Engineer: The target is a ubiquitin-like domain-containing protein: MFEEDEFDEDLEDVAEKTPSISAKTPIPPPVVKGKKINLFFMSTIGPGEKKEKLGINTGNRVGDIKTTVGNLFGLNSPDFHLSYGGVTMDEANPLQDYDVGDGDTVLLIPASTAG

Our starting antibody Fv has a heavy chain (HC) and a light chain (LC): VH: QVQLQESGPGLVKPSETLSLTCTVSGGSIRNLNLWWGWIRQPPGKGLEWIGSIAYNEIDMYNPSLKSRVTISVDTSKNQFSLKMNSMTAADTAVYYCARGPVSTDTKKTGGTYQYFDYWGQGTLVTVSS VL: QSALTQPPSVSGAPGQRVAISCTGSSANISPDNYVHWYQQLPRTAPKLLIYGSSNRASGVPDRFSGSQSGTSASLVITGLQPEDEADYFCQSRDITRQMLVFGTGTKVTVL

The two are predicted to dock like this:
């Protein structure tokens, strides 16, 4: 993760990059600010319908959400995707990129390569 | 080896807010395979789940309590906490913090788990004028 | 109501077998919705005994076993010992109420 400050001033002033600070072991938590909403997660995988209501900070990465949600549904992250409004979510993006709203439903759908 | 310890006031006045903290030692709170929960037990009675939180702030609450409960995580202190507003005498109980793994080993049938493998010692909270 | 229902008490002599039922509904006990069991010795925190309906937690003796059938679960203690005198609680998730629920509790008395 990089943090970079640029001075956007005057004609002769070329913005310098501030030093970035990176963690050497675990990746630092995301710094993206989001808001707390409640979402329903509904699995289309396996026997029976499963539905869970969770409080989520929308600044969370979809990949991290998948890990926590997958564990609740007994599913491994590579075996499913999260989908909202017919759009499969990219694991690298924060949830807020997909305009999910409070009380909405997100689907767990089978991954095409893993079934 | 993992130990959980509750801390906070033992006495709360009616209508006031309870604040409790659970300190985790012998392990890290930063693990997406774990849930961190609060459970309470009125004296001589059964157990009631209050809510649980993952360290990335995904949380779940007992619906009957949700309107007055907030659970939060402070990863820099390896702690999680409970706030409960509008306390009444009915809220007098021993409050436990607990850790709950979610196993992905269960048969691959998509079962849902949340159980609590480590518990704090509990702290009695009395609501009295 | 819709809580997990347990008998209030069971008793047995040392060496005997006792069984504790945990009765629910399809909303809280099913093939995909497992039951966990806790032992609570007097004035102590609960301790996990059984998770996933039938798996013993680390350090739990073989004389404790769990099973699940239909909308019910059972904890069986064989070879009952004096130190088994405690309260026992089952626990699952209620998918209709979207919450974790504990059973009403059973006091085991060793005669």
């Amino acid at each position: 993760m990089f943090e970079e400050d640029e001075f956007d001033e005057d004609l002769e002033d070329v913005a310098e990059k501030t030093p970035s600070i990176s963690a050497k072991t675990p990746i630092p938590p995301p710094v993206v600010k989001g808001k707390k909403i409640n979402l329903f997660f509904m699995s289309t995988i396996g026997p029976g319908e499963k539905k869970e209501k969770l409080g989520i900070n929308t600044g969370n990465r979809v990949g991290d959400i998948k890990t926590t949600v997958g564990n609740l549904f007994g599913l491994n992250s590579p075996d499913f995707h999260l989908s909202y409004g017919g759009v499969t979510m990219d694991e690298a993006n924060p949830l807020q990129d997909y305009d999910v709203g409070d009380g909405d439903t997100v689907l767990l759908i089978p991954a095409s390569t893993a079934g | 080896q993992v130990q959980l310890q509750e801390s906070g006031p033992g006495l709360v006045k009616p209508s006031e807010t309870l604040s409790l903290t659970c300190t985790v030692s012998g392990g890290s709170i930063r693990n997406l395979n774990l849930w961190w929960g609060w459970i309470r037990q009125p004296p001589g009675k059964g157990l009631e789940w209050i809510g649980s939180i993952a360290y990335n702030e995904i949380d779940m609450y007992n619906p009957s309590l949700k309107s007055r409960v907030t659970i939060s995580v402070d990863t820099s202190k390896n702690q999680f906490s409970l706030k409960m507003n509008s306390m009444t005498a009915a809220d007098t109980a021993v409050y436990y913090c607990a850790r709950g793994p979610v196993s992905t080993d269960t048969k691959k049938t998509g079962g849902t788990y949340q159980y609590f493998d480590y518990w704090g010692q509990g702290t009695l909270v009395t609501v009295s004028s | 109501q819709s809580a997990l229902t347990q008998p209030p008490s069971v008793s047995g002599a040392p060496g005997q077998r006792v069984a504790i039922s945990c009765t629910g509904s399809s909303a809280n006990i099913s093939p995909d919705n497992y039951v966990h069991w806790y032992q609570q010795l007097p004035r102590t925190a609960p301790k996990l005994l059984i998770y996933g309906s039938s798996n013993r937690a680390s350090g739990v003796p073989d004389r404790f076993s769990g099973s699940q059938s239909g909308t019910s679960a059972s904890l069986v203690i064989t070879g009952l010992q004096p130190e088994d005198e405690a309260d026992y609680f089952c626990q699952s998730r209620d998918i209709t109420r979207q919450m974790l629920v504990f059973g009403t509790g059973t006091k085991v008395t060793v005669l």

What is the site like?

Analyst: It spans strands around Lys36 and Lys50 to Asn57, a helical face from Asp64 to Phe73, and nearby loops. Numbering is sequential along each chain, and residues without HC or LC belong to the target. The structures and binding effects, however plausible, are computed rather than measured.

Engineer: Does isoleucine in place of HC Thr104 compromise recognition?

Analyst: No, predicted recognition is essentially unaffected. This CDR-H3 threonine only grazes Asn76. Isoleucine rests against Gly74 in a shifted pose, apparently adding little, so the starting design remains the incumbent.

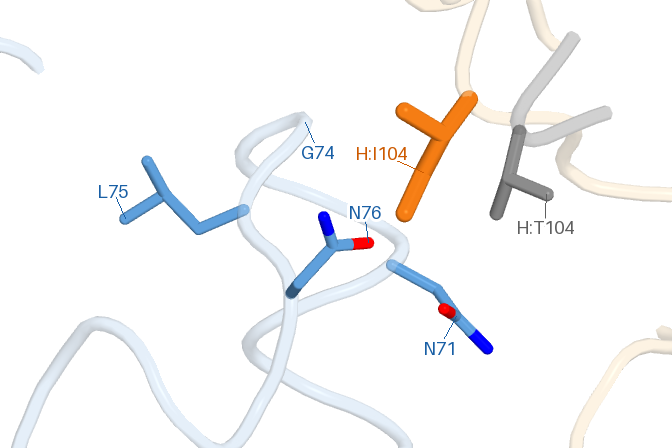
Isoleucine in place of HC Thr104 near Gly74 and Asn76, with the old binder overlaid on the new pose (old side chain gray, new orange, target blue). Each close-up shows one of several predicted models, with close polar atoms joined by dashes; the discussion ignores those that don't recur across predictions.

Engineer: Do proline in place of HC Ile58 and asparagine in place of LC Asp32 make a better or worse binder?

Analyst: A far worse one, as predicted, with no reliable pose. HC Ile58, in CDR-H2, nestles among Leu54, Ile56, Ile65 and Thr68, while LC Asp32, in CDR-L1, forms a salt bridge with Lys50. Proline may distort the loop and asparagine removes the charge, but this trial cannot separate them.

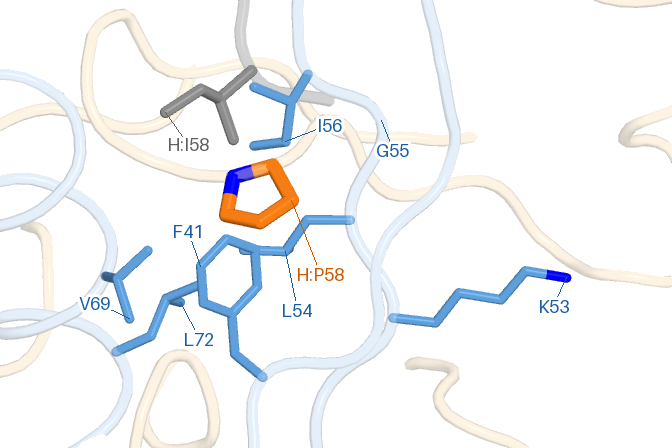
Proline in place of HC Ile58, modelled onto the earlier pose near Leu54 and Ile56.

Engineer: With arginine in place of HC Asp59 and asparagine in place of HC Gly111, will it bind worse?

Analyst: Yes, far worse by prediction, and no dependable pose emerges. HC Asp59 pairs its charge with Lys36 and its backbone with Gly55; HC Gly111 merely brushes Leu72 through Gly74. Arginine plausibly repels Lys36, though either mutation could contribute.

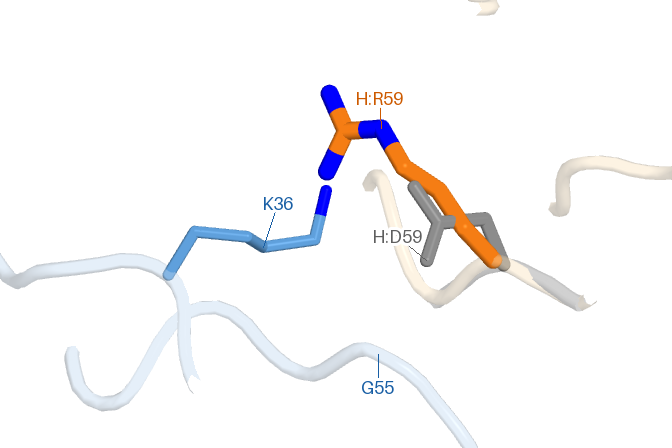
Arginine in place of HC Asp59, overlaid on the earlier pose beside Lys36 and Gly55.

Engineer: Should tyrosine in place of HC Asn56 be avoided?

Analyst: Yes, predicted binding drops. Tyrosine keeps this CDR-H2 position's backbone hydrogen bond to Asn60 and lies against Asn60 and Asp64, but loses the hydrogen bond to Thr68. The pose shifts, and fresh CDR-H3 contacts with Phe73 and Gly74 fail to compensate. A small polar side chain seems to fit better.

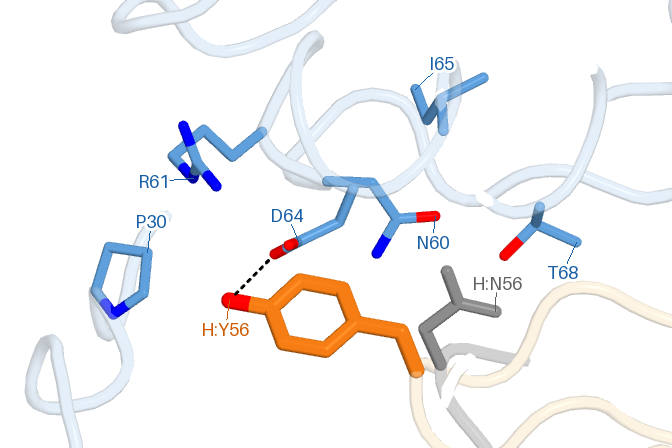
Tyrosine in place of HC Asn56, with Asn60, Asp64 and Thr68.

Engineer: Does phenylalanine in place of HC Gly111 lose or gain affinity against the incumbent?

Analyst: Neither, in the prediction. Where glycine hardly reaches the target, the ring meets Lys50 and Phe73, and HC Thr109 gains a backbone hydrogen bond to Lys50. There seems to be room for bulk but no reward, so the incumbent stays.

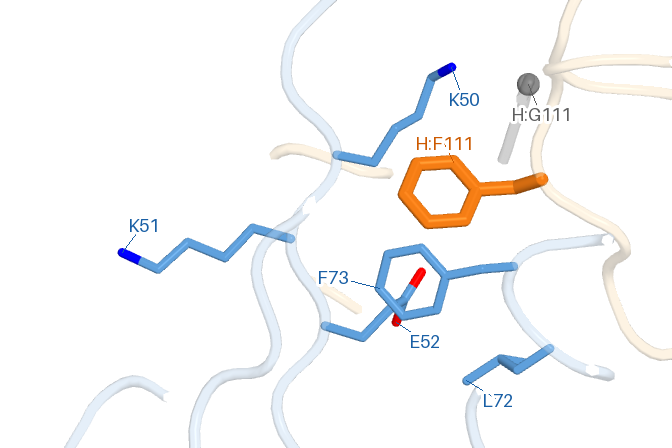
Phenylalanine in place of HC Gly111, with Lys50 and Phe73.

Engineer: Does threonine in place of LC Arg93 compromise recognition?

Analyst: Yes, predicted recognition suffers, and the pose becomes uncertain. This CDR-L3 arginine lies against Glu52 and forms a salt bridge with it. Short, neutral threonine presumably lacks both the reach and the charge.

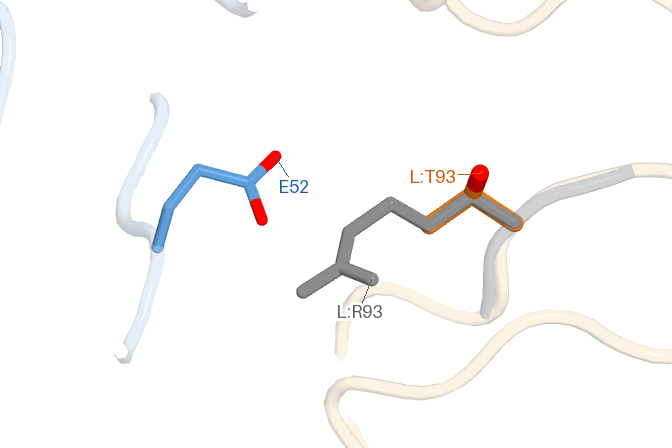
Threonine in place of LC Arg93, placed on the earlier pose beside Glu52.

Engineer: Does lysine in place of HC Ile58 give a better or worse binder?

Analyst: A far worse one, computationally, without a trustworthy pose. Lysine would put a charge into the largely nonpolar patch around Leu54, Ile56 and Ile65. Along with the proline trial, this suggests the position needs a well-fitting hydrophobic side chain.

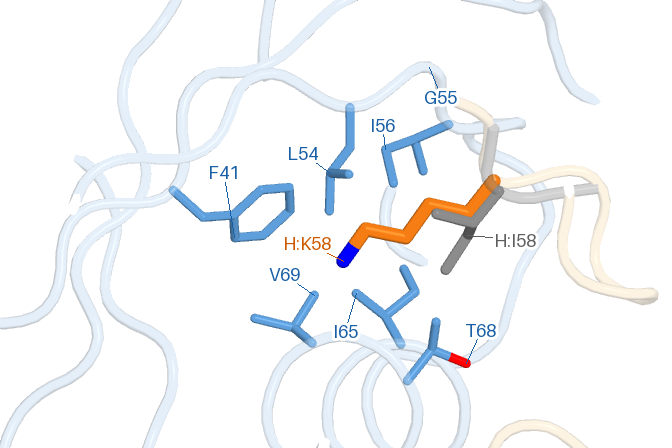
Lysine in place of HC Ile58, set on the earlier pose among Leu54, Ile56, Ile65 and Thr68.

Engineer: Take lysine in place of HC Leu32, leucine in place of HC Thr104 and tyrosine in place of LC Asp32. Will that bind worse?

Analyst: Yes, it is predicted to be far worse, and its placement is unresolved. In the incumbent, CDR-H1's Leu32 leans on Asp64 and Thr67, with a backbone hydrogen bond to Asn71, while HC Thr104 is peripheral. Tyrosine cannot keep the Lys50 salt bridge, but no single mutation can be blamed.

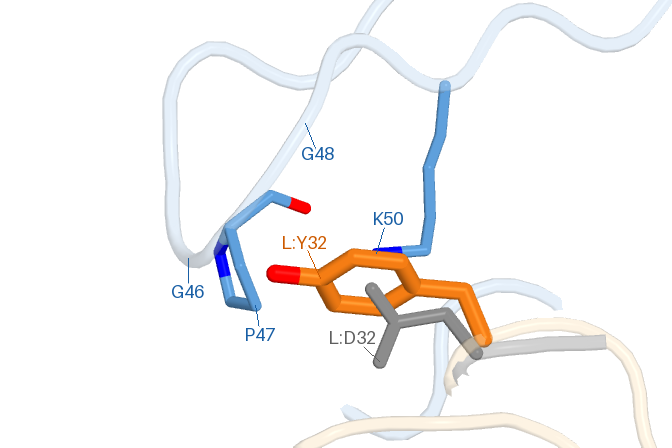
Tyrosine in place of LC Asp32, superposed on the earlier pose near Pro47 and Lys50.

Engineer: Should alanine in place of HC Leu32, with phenylalanine in place of HC Trp35, be avoided?

Analyst: No, the pair boosts predicted binding and becomes the incumbent. Alanine has no steady contact, giving up leucine's hold on the helix, while phenylalanine covers Thr68 and Leu72 as tryptophan does. Smaller CDR-H1 side chains may ease the accompanying pose shift, but the contacts don't explain the gain.

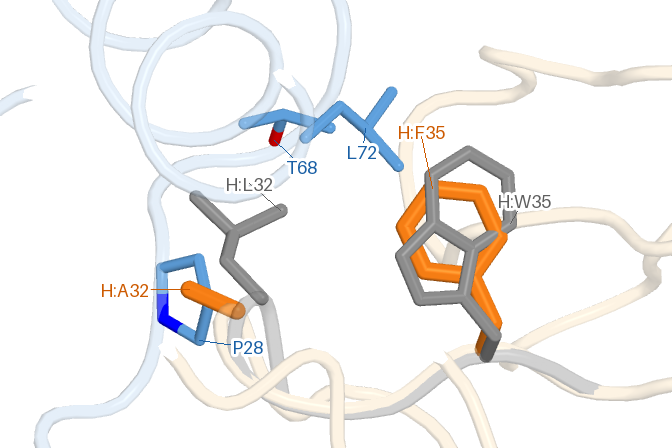
Alanine in place of HC Leu32 and phenylalanine in place of HC Trp35 near Pro28, Thr68 and Leu72, with the old binder overlaid on the new pose.

Engineer: Do isoleucine in place of HC Thr104, serine in place of HC Thr112 and leucine in place of LC Gln98 lose or gain affinity?

Analyst: They gain a great deal of predicted affinity, and all carry forward. In CDR-L3, glutamine's hydrogen bonds to the Lys51 and Lys53 backbone and its Glu52 contact give way to leucine against Phe40 and Lys51. Serine trades packing on Leu72 and Phe73 for a hydrogen bond to Leu72's backbone, and isoleucine firms up the Gly74 contact.

As the pose shifts, HC Thr109 reaches Ile45 and Gly46, and LC Arg93 hydrogen-bonds to Lys51's backbone. Covering nonpolar Phe40 may help, but the credit is shared, and the isoleucine alone is neutral in the starting design.

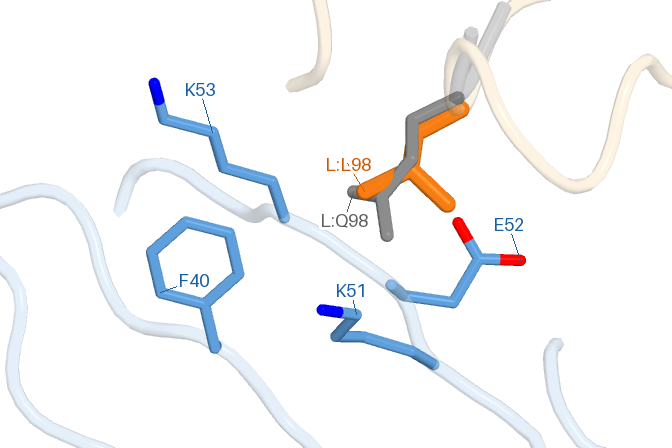
Leucine in place of LC Gln98 near Phe40 and Lys51, with the old binder overlaid on the new pose.

Engineer: Does lysine in place of LC Asp32 compromise recognition?

Analyst: No, modelled recognition is about the same, and the incumbent stands. By now the aspartate only skims Lys50, which may be why reversing its charge is tolerated. Lysine meets Pro47, while HC Thr109 loses Ile45 and Gly46.

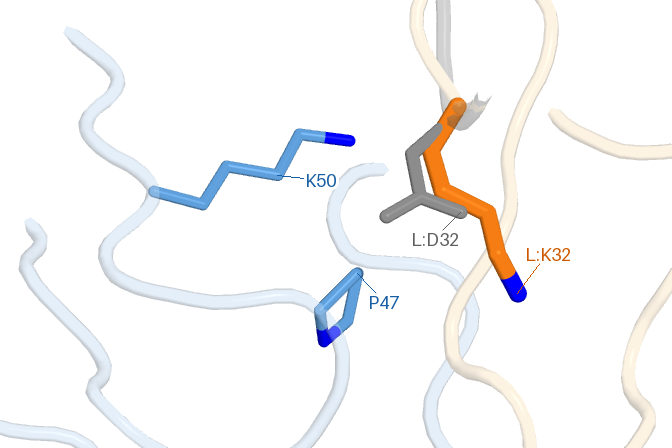
Lysine in place of LC Asp32, with Pro47 and Lys50.

Engineer: Do glutamine in place of HC Asn33, threonine in place of HC Val102 and glutamine in place of LC Leu98 make it better or worse?

Analyst: Worse, as predicted. HC Gln33 loses asparagine's hydrogen bond to Asn71. HC Thr102 keeps valine's Leu72 contact but swaps packing on Asn71 for a hydrogen bond to its backbone. LC Gln98 regains its strand hydrogen bonds and abandons Phe40. The pose shifts, and HC Ile104 leaves Gly74. Nonpolar packing may matter more than the added hydrogen bonds, though no mutation is isolated.

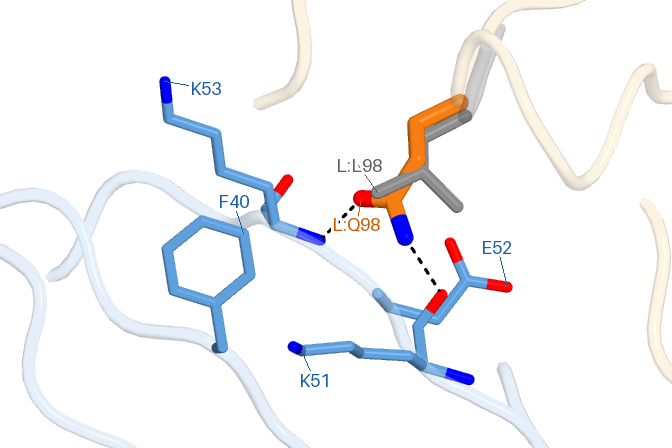
Glutamine in place of LC Leu98, with Phe40, Lys51, Glu52 and Lys53.

Engineer: With isoleucine in place of HC Arg30, will it bind worse?

Analyst: No, it is predicted to bind better and becomes the incumbent. This CDR-H1 arginine has no lasting contact, whereas isoleucine settles against Pro28, a plausible hydrophobic match. In the shifted pose, HC Gly110 pairs backbones with Gly74, while HC Asn56 loses a hydrogen bond to Asp64's backbone.

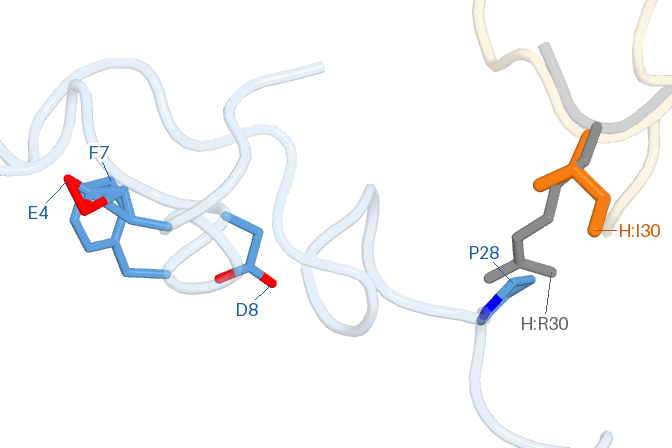
Isoleucine in place of HC Arg30, with Phe7 and Pro28.

Engineer: Should leucine in place of HC Ile58, with tyrosine in place of LC Asp32, be avoided?

Analyst: Yes, computed binding falls. Leucine keeps Ile56, Ile65 and Thr68 but misses Leu54. Tyrosine touches Pro47 as aspartate now does, and the bond between HC Gly110 and Gly74 disappears. Isoleucine's branching may fit better, although tyrosine could also be responsible.

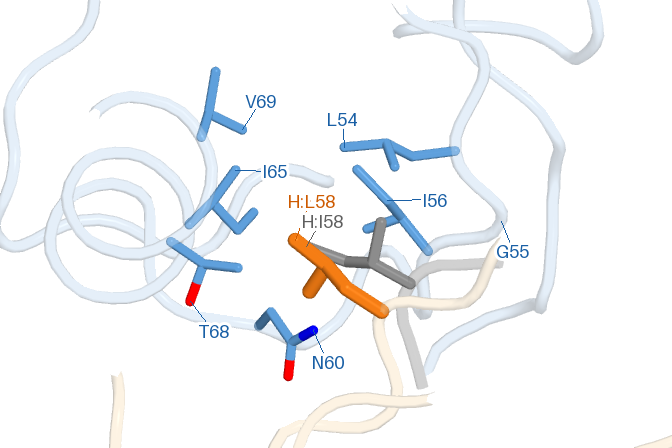
Leucine in place of HC Ile58, with Leu54, Ile56, Ile65 and Thr68.

Engineer: Which design is best overall?

Analyst: The incumbent carrying HC Ile30, Ala32, Phe35, Ile104 and Ser112, plus LC Leu98. It has a confidently modelled interface and is predicted to bind far better than the start: VH: QVQLQESGPGLVKPSETLSLTCTVSGGSIINANLFWGWIRQPPGKGLEWIGSIAYNEIDMYNPSLKSRVTISVDTSKNQFSLKMNSMTAADTAVYYCARGPVSIDTKKTGGSYQYFDYWGQGTLVTVSS VL: QSALTQPPSVSGAPGQRVAISCTGSSANISPDNYVHWYQQLPRTAPKLLIYGSSNRASGVPDRFSGSQSGTSASLVITGLQPEDEADYFCQSRDITRLMLVFGTGTKVTVL

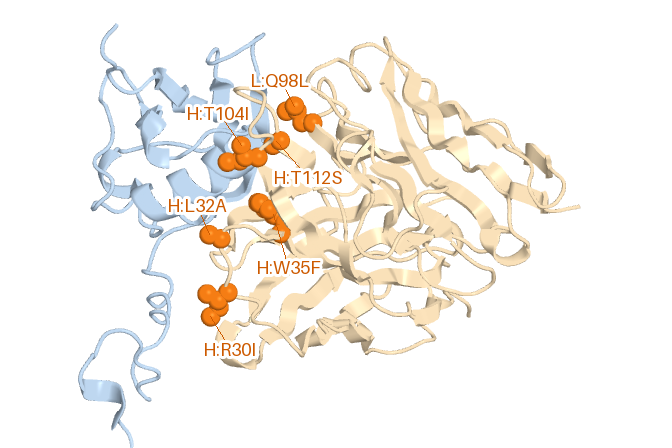
The final complex, with the target pale blue, the binder pale orange and changed side chains as orange spheres.

Engineer: What does this target want from a binder?

Analyst: The predictions favor isoleucine at HC 58 in the hydrophobic patch between strand and helix, flanked by complementary charges: HC Asp59 for Lys36 and LC Arg93 for Glu52. Small polar side chains suit the helix, with HC Asn56 at Thr68 and probably HC Asn33 at Asn71 and HC Ser112 at Leu72's backbone. Nonpolar ones suit HC 30 against Pro28 and, judging from combined mutations, LC 98 against Phe40 and HC 35 and 102 over Leu72.

They disfavor lysine at HC 58, tyrosine at HC 56, losing LC Arg93 and, less certainly, proline or leucine at HC 58 or a positive charge at HC 59. Extra contact alone, as at HC 111, brings no predicted benefit.